A nanobody against a Parcubacteria nucleotidyltransferase

The starting design is a 120-residue nanobody directed at a nucleotidyltransferase from the Parcubacteria group, of which the sequence here may be a single domain. All structures and binding outcomes below come from computation, and none has been measured.

Target: MGPDKNKDDTAYLRLMLDAFAKIRAFTEGMSYEDFSVDSKSQSAVIMQLEVVGELAKKVPDSIKISIDIPWKQMAGLRDVVAHDYFSIDLPTIWYTLKNNVPAAALRIKEYLE

Starting design: QVQLQESGGGLVQAGGSLRLSCAASGSIVSKYVMGWYRQAPGKQRELVAHSPPLMWDNYADSVKGRFTISRDNAKNTVYLQMNSLKPEDTAVYYCNALRYQPGDSTDEYWGQGTQVTVSS

Here is the predicted structure of the unmutated complex.
């Protein structure tokens, strides 16, 4: 009873890192102008942000205490994407991909090492 | 054009708190990435916090857990709550608003700054 939960809990973190890595791969070599007119890349990135939000909800509080990233705001992405998909602001998403995604990924990597 | 006006700076003892405000003259807080930067004498301007709308916020490592950025869209104002202040937080604090534009340009505004001085 219980020891397998710890493996499952760190699995969510690795899945979050996978989602961040996909976002980077999908936008590699792009400028904002390239992204702003590429609906395929936009949809792929938005889906991965939704995945991140869903995974953030599943990480246990005991682990969240050890990783200083904004868990509540990240978990809220699932609801934003589900309700406001067609009104999502591309400039804001692009800013987040270049600045906030790498910062969050680094904190998770540090915990797992 | 948009103007950003910071207020709330001043002199405070170490361990104290301040809340900075940044009022925008245009209706931009709900659309722009709002941020706070600071510059100490002889140092480069550095990011303190930034907040993309509807996404998540990010903070410099030196201020995590002590500072909180927030926004009030109805008042078109962004705030920086600064707790547990240290002498090394002494700097001029600047409000910033940024939005990417087509053609790889950015629409960016800076306030004039407000001085924060933390005495030991």
């Amino acid at each position: 009873m219980g020891p397998d939960k710890n493996k499952d809990d760190t699995a969510y973190l690795r899945l979050m890192l996978d989602a961040f890595a996909k976002i980077r791969a999908f936008t590699e070599g792009m400028s904002y102008e390239d992204f702003s007119v590429d609906s395929k890349s936009q949809s792929a990135v938005i889906m991965q942000l939704e995945v991140v939000g869903e995974l953030a909800k599943k990480v246990p509080d005991s682990i969240k205490i050890s990783i200083d990233i904004p868990w509540k705001q990240m978990a809220g992405l699932r609801d934003v994407v589900a309700h406001d998909y067609f009104s999502i602001d591309l400039p804001t998403i692009w800013y987040t991909l270049k600045n906030n995604v790498p910062a969050a990924a680094l904190r998770i990597k540090e915990y797992l090492e | 054009q948009v103007q950003l006006q910071e207020s709330g700076g001043g002199l405070v003892q170490a361990g104290g708190s301040l809340r900075l405000s940044c009022a925008a003259s245009g209706s931009i807080v709900s659309k722009y990435v709002m941020g706070w930067y600071r510059q100490a004498p002889g140092k480069q301007r550095e990011l303190v916090a930034h907040s993309p709308p509807l996404m998540w916020d990010n903070y410099a490592d030196s201020v995590k857990g002590r500072f909180t950025i927030s926004r009030d869209n109805a008042k078109n104002t962004v705030y920086l709550q600064m707790n547990s202040l240290k002498p090394e937080d002494t700097a001029v604090y600047y409000c910033n608003a940024l939005r990417y534009q087509p053609g790889d340009s950015t629409d960016e505004y800076w306030g004039q700054g407000t001085q924060v001085t933390v005495s030991s």

Residues are numbered sequentially along each chain, so nanobody positions do not follow an antibody numbering scheme.

The nanobody sits mostly against target helices. In its CDR2, M55 lies against target L49, L77 and T96, and W56 reaches into a largely hydrophobic site lined by those residues and P70, Q73, M74, N100 and V101. Binder D57 hydrogen-bonds to target Q73. Nearby, binder V33, H50, P52 and L98 gather around target Y95. In CDR3, R99 forms a salt bridge with target D89, Y100 rests on target Y32, P91, W94 and Y95, and G103 and D104 meet target E33. Each new design is made from, and compared with, the working design, meaning the best one so far.

The first design carries M55→N in CDR2 and ranks worse. Methionine's contacts with target L49, L77 and T96 disappear, and asparagine only grazes target Q73. The neighbors suffer too: binder W56 loses target L49 and V101, and binder D57 loses its backbone hydrogen bond to Q73. A short polar amide seems a poor substitute for a flexible, greasy chain between leucines, and a new salt bridge from binder K64 to target D68 does not make up for it.

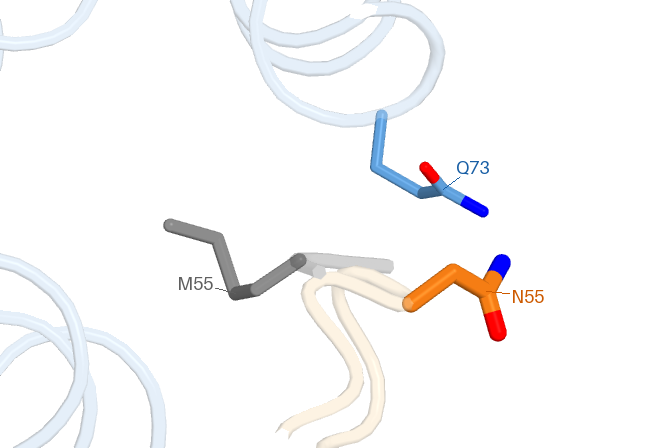
M55→N near target Q73, with the old binder laid onto the new pose; in close-ups the old side chain is gray, the new one orange and target residues blue. The close-ups each come from a single predicted structure, whose polar contacts are dashed; some don't hold up in repeat predictions, and the text doesn't count them.

Combining V33→I in CDR1 with D57→E in CDR2 makes predicted binding far weaker. Valine touched target Y95 and aspartate bonded to target Q73, but the variant cannot be placed on the target with any confidence. Each mutation adds a carbon, which might crowd a close fit, though the blame cannot be assigned to either.

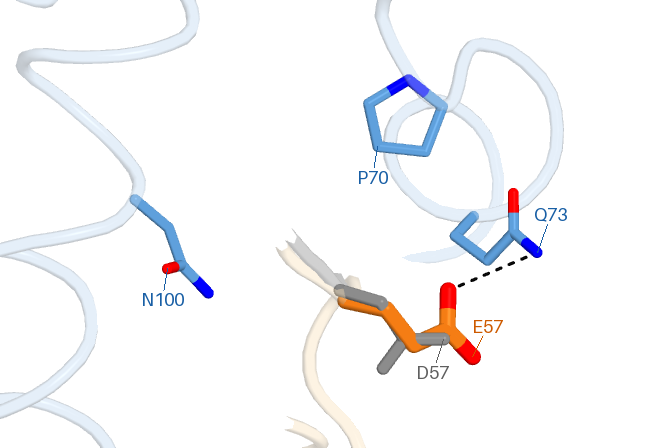
D57→E, shown with target P70, Q73 and N100.

With D104→S in CDR3, the design ranks worse. Aspartate lay against target E33, and serine hydrogen-bonds to it. Replacing an acid beside another acid with a hydrogen-bond donor looks favorable on paper, so the contacts do not explain this result.

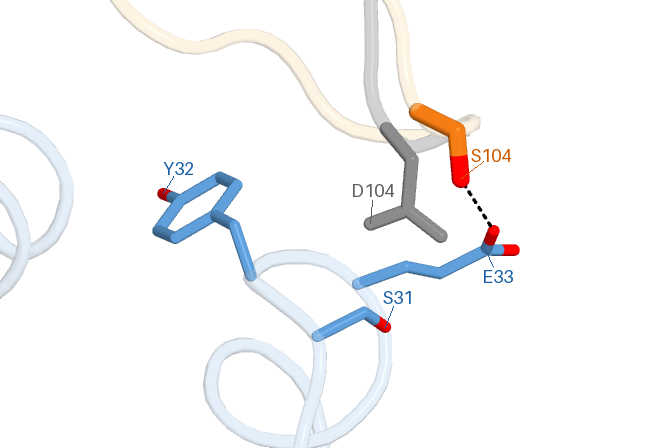
D104→S beside target S31, Y32 and E33.

Next come M55→S in CDR2 and P102→Y in CDR3, and the pair ranks far worse. No reliable pose emerges. Serine is too small and polar to cover the leucines as methionine did, which agrees with the asparagine result. However, proline, which only brushed target Y32, may have helped shape CDR3, so either change could contribute.

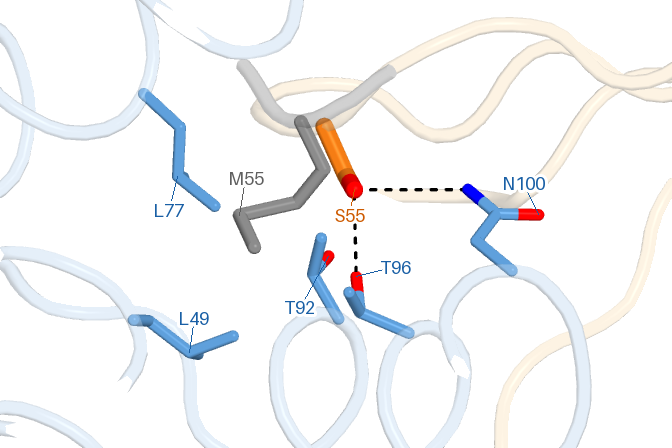
M55→S, with target L49, L77, T92, T96 and N100.

N58→T in CDR2 weakens predicted binding. Asparagine made only glancing contact with target N100 and A103, while threonine gains a hydrogen bond to N100. The contacts give no reason for the decline, but they show that an added hydrogen bond need not improve a design.

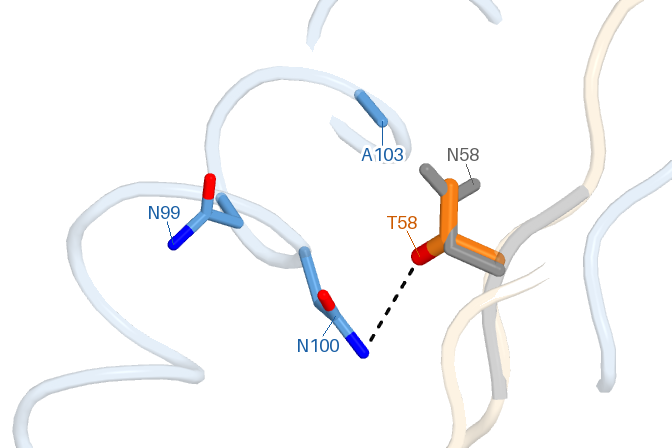
N58→T near target N99, N100 and A103.

A design with P53→Y and M55→N, both in CDR2, ranks far worse, and its placement is uncertain. Proline had rested on target T92, and methionine on target L49, L77 and T96. Since M55→N alone cost less, the tyrosine probably adds harm in this setting, perhaps through its bulk or the loss of proline's rigidity. The starting design remains the working design.

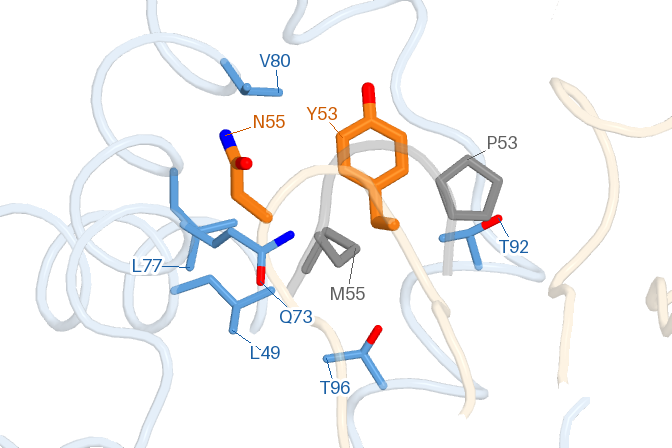
M55→N and P53→Y, with the variant laid onto the earlier design's pose and target L49, Q73, L77, V80, T92 and T96 drawn.

Pairing L54→G in CDR2 with Y100→I in CDR3 gives stronger predicted binding. Position 54 only skims target L77 and V80, before and after. Isoleucine keeps tyrosine's contacts with target Y32, W94 and Y95 but gives up P91, while binder N58 settles against target N100. Glycine may let CDR2 turn more easily, or a compact hydrocarbon may suit the aromatic patch, but the two effects cannot be separated. Both mutations enter the working design.

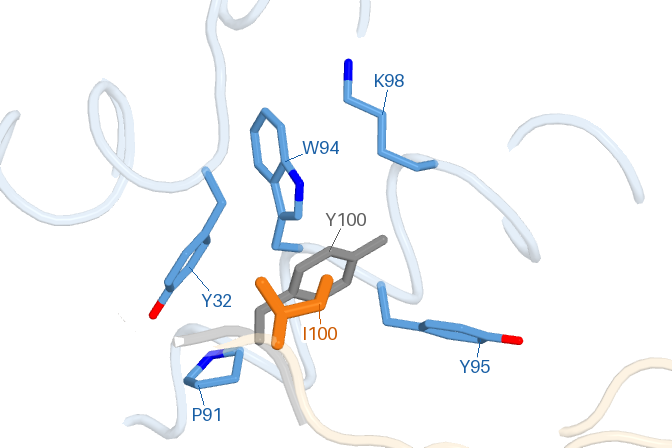
Y100→I among target Y32, P91, W94, Y95 and K98.

H50→N in CDR2 ranks better. In the working design, histidine hydrogen-bonds to target Y95 and N100 and presses against both, as well as target N99. Asparagine retains the hydrogen bonds and the packing with Y95 while shedding the other packing, and binder K64 comes against target R107. The likely lesson is that a smaller side chain can supply the same polar links with less crowding. N50 is carried forward.

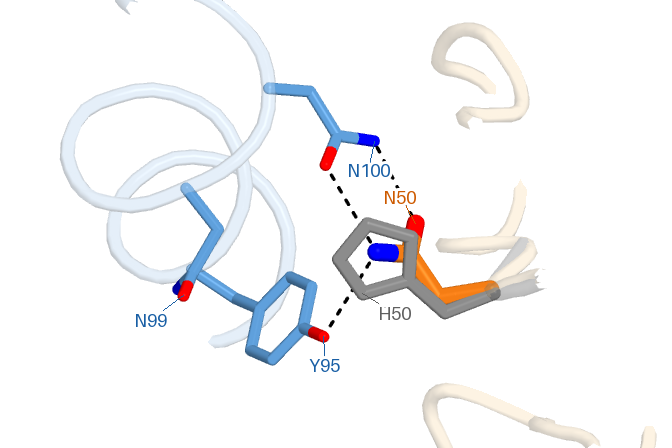
H50→N with target Y95, N99 and N100.

Two CDR3 mutations, I100→V and D104→K, leave the rank about the same. Valine still touches target Y32 and W94, exchanging Y95 for P91, and binder P102 moves against Y32. Aspartate had been bonding to target S31 and the backbone of Y32 and E33, at the price of sitting near E33's negative charge. Lysine finds no lasting partner, even with that opposite charge available. Losses and gains may cancel, and neither mutation is kept.

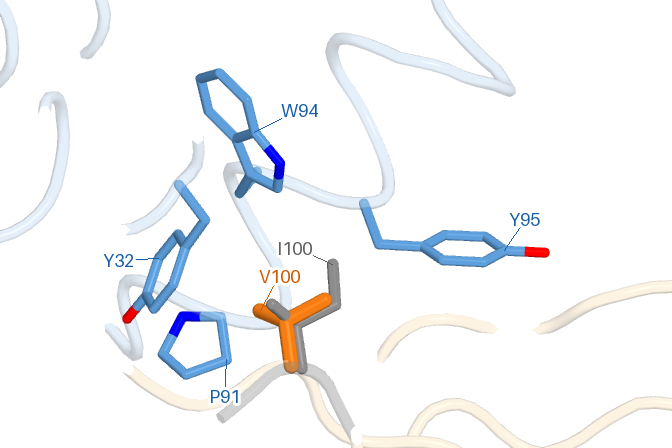
I100→V against target Y32, P91, W94 and Y95.

With Y59→S in CDR2 and L98→Q in CDR3, predicted binding is stronger. Tyrosine had no consistent contact with the target, whereas serine's backbone hydrogen-bonds to target R107, perhaps because removing the ring allows a closer approach. Glutamine lies against target Y95 as leucine did, and binder I100 shifts from Y95 to target P91. Neither mutation is tested alone, so the gain belongs to the pair, and both join the working design.

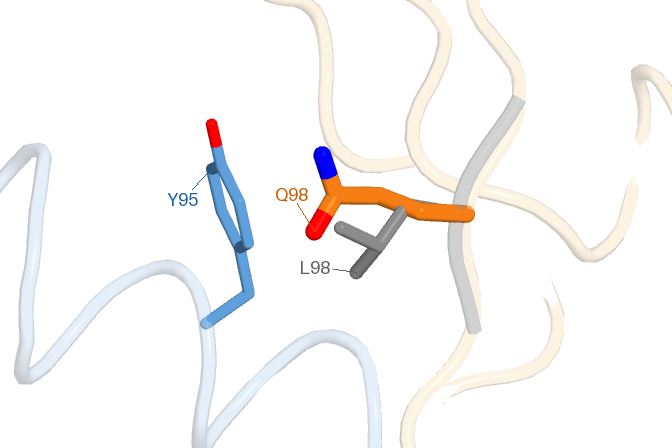
L98→Q next to target Y95.

D104→E in CDR3 leaves predicted binding essentially unchanged. Like aspartate, glutamate bonds to the backbone of target Y32 and E33. It adds a hydrogen bond to target S31 and packing with S31 and Y32, and binder K64 pairs with target D68. These extra contacts bring no clear advantage, so D104 stays.

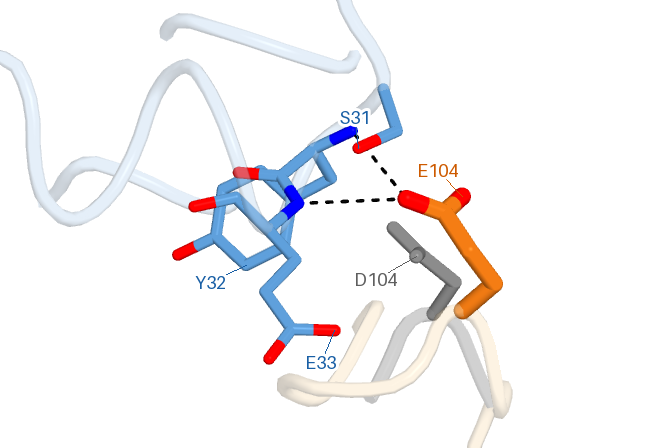
D104→E with target S31, Y32 and E33.

The design with R99→K in CDR3 ranks about level with the working design. Lysine keeps arginine's contact with target P91 but loses the salt bridge to target D89. That bridge appears to contribute little, as is common where water competes for charged groups. R99 is retained.

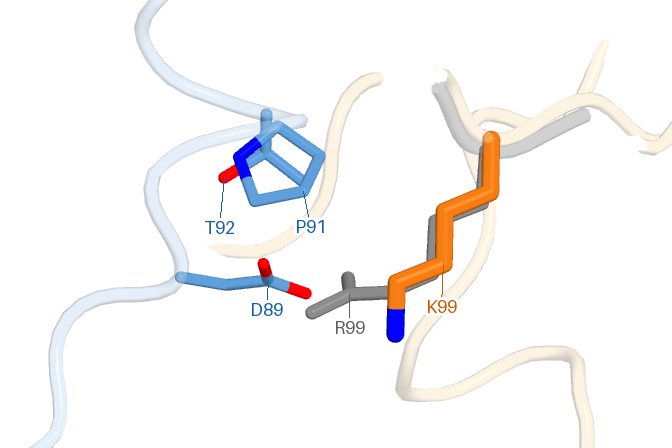
R99→K near target D89, P91 and T92.

After P52→N in CDR2, predicted binding is far weaker. Proline's ring lay against target Y95. Asparagine instead hydrogen-bonds to target T96 and the backbone of T92, and binder N50 loses its bond to Y95. Proline probably both supplies a nonpolar face for the tyrosine and holds the loop in shape, roles that new polar bonds do not replace.

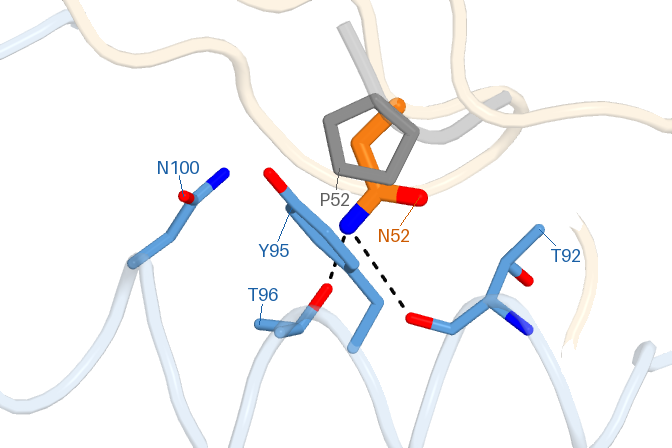
P52→N among target T92, Y95, T96 and N100.

D57→V in CDR2 together with I100→L in CDR3 ranks worse. Valine keeps the backbone bond and packing with target Q73 and also touches target P70, but it cannot make aspartate's side-chain hydrogen bond. Leucine holds target Y32 and W94 while losing P91. Either loss could matter on this evidence.

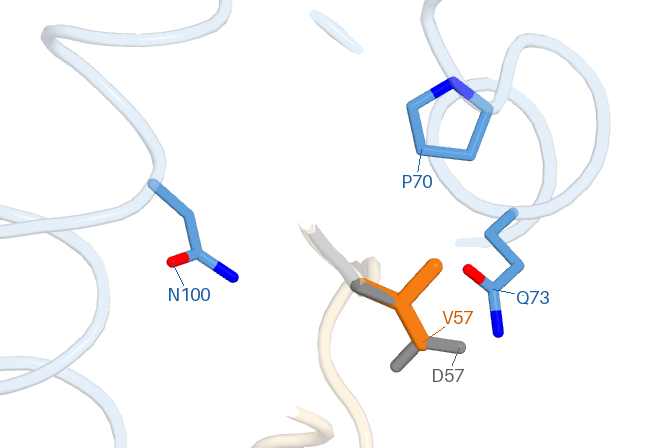
D57→V with target P70, Q73 and N100.

S59→A in CDR2 makes no appreciable difference to the rank. The backbone hydrogen bond to target R107 fades to a faint contact, which suggests that neither this bond nor serine's hydroxyl is essential. The working design keeps S59.

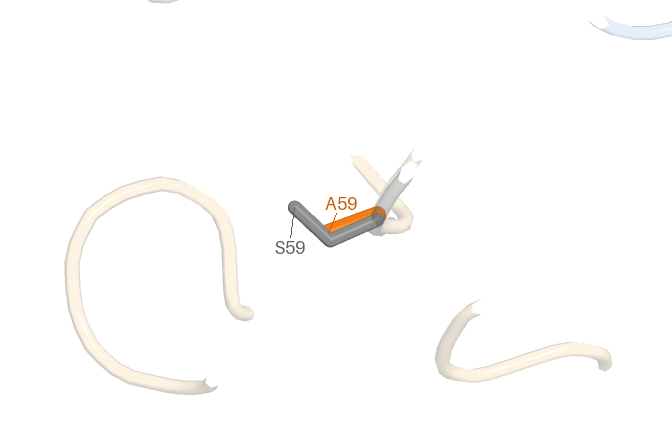
S59→A, with no target residue close enough to be drawn.

The CDR2 combination of M55→D and S59→T ranks far worse. Aspartate abandons target L49, L77 and T96 and merely grazes Q73, while threonine loses the bond to target R107. Binder N50 loses its packing with target Y95 and its bond to N100, and binder W56 loses target F20, which it had been reaching. New contacts with target A104, D68 and E33 do not compensate. Given the other results at these positions, a charge at the hydrophobic patch is the likelier cause, although it is not isolated.

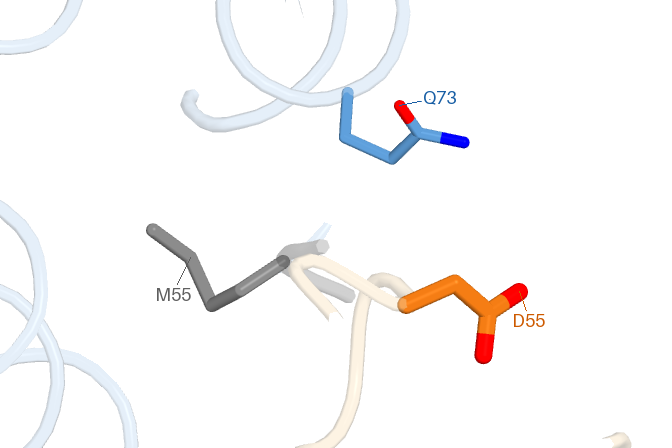
M55→D near target Q73, with the old binder laid onto the new pose.

With S59→N in CDR2 and I100→L in CDR3, predicted binding holds about steady. Asparagine preserves the backbone bond to target R107, and binder K64 no longer has its positive charge close to that arginine. Leucine again keeps target Y32 and W94 without P91. Its tolerance here suggests that D57→V was the main liability in the earlier pairing. Neither mutation is adopted.

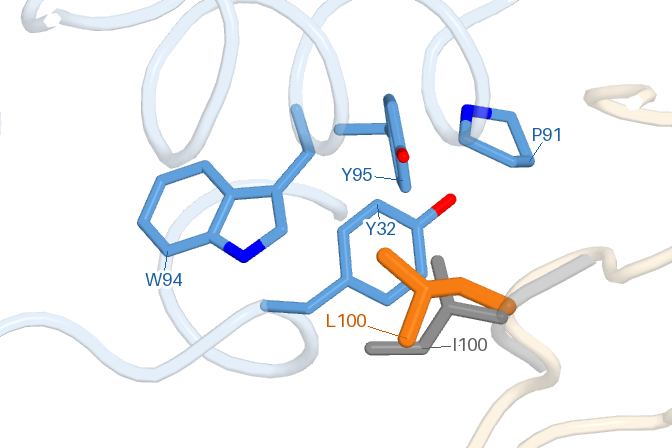
I100→L against target Y32, P91, W94 and Y95.

The best design overall carries H50→N, L54→G, Y59→S, L98→Q and Y100→I. It ranks far better than the start, and its interface is predicted with confidence. Around its edge, binder N58, S59 and D61 engage target R107, and the backbone of binder G65 bonds to target D68.

Final design: QVQLQESGGGLVQAGGSLRLSCAASGSIVSKYVMGWYRQAPGKQRELVANSPPGMWDNSADSVKGRFTISRDNAKNTVYLQMNSLKPEDTAVYYCNAQRIQPGDSTDEYWGQGTQVTVSS

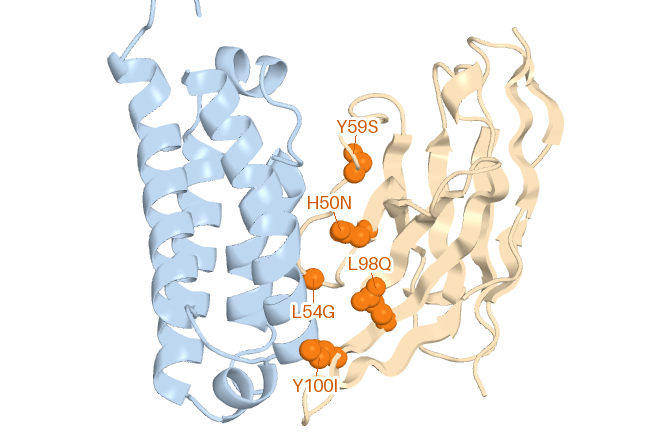
The whole final complex, with the target pale blue, the binder pale orange and side chains that differ from the start as orange spheres.

The predictions favor a binder whose CDR2 fills the hydrophobic surface around target L49, M74 and L77. Methionine at binder position 55 serves this role, and every design with a short polar or charged residue there ranks lower. W56 reaches widely across this site, though it is never mutated. Around target Y95, the predictions favor proline at 52 and a small hydrogen-bonding asparagine at 50. They also support keeping P53 against target T92 and D57 bonded to target Q73, on evidence from paired mutations.

Glycine at 54, serine at 59, glutamine at 98 and isoleucine at 100 are favored as parts of pairs. Position 100 appears to accept several medium-sized aliphatic side chains against target Y32 and W94, and position 59 accepts serine, alanine or asparagine. Lysine can stand in for arginine at 99, and glutamate for aspartate at 104, whereas serine at 104 and threonine at 58 rank worse in the starting design. Above all, the predictions argue against trading nonpolar packing in CDR2 for polar groups, even when those groups make new hydrogen bonds.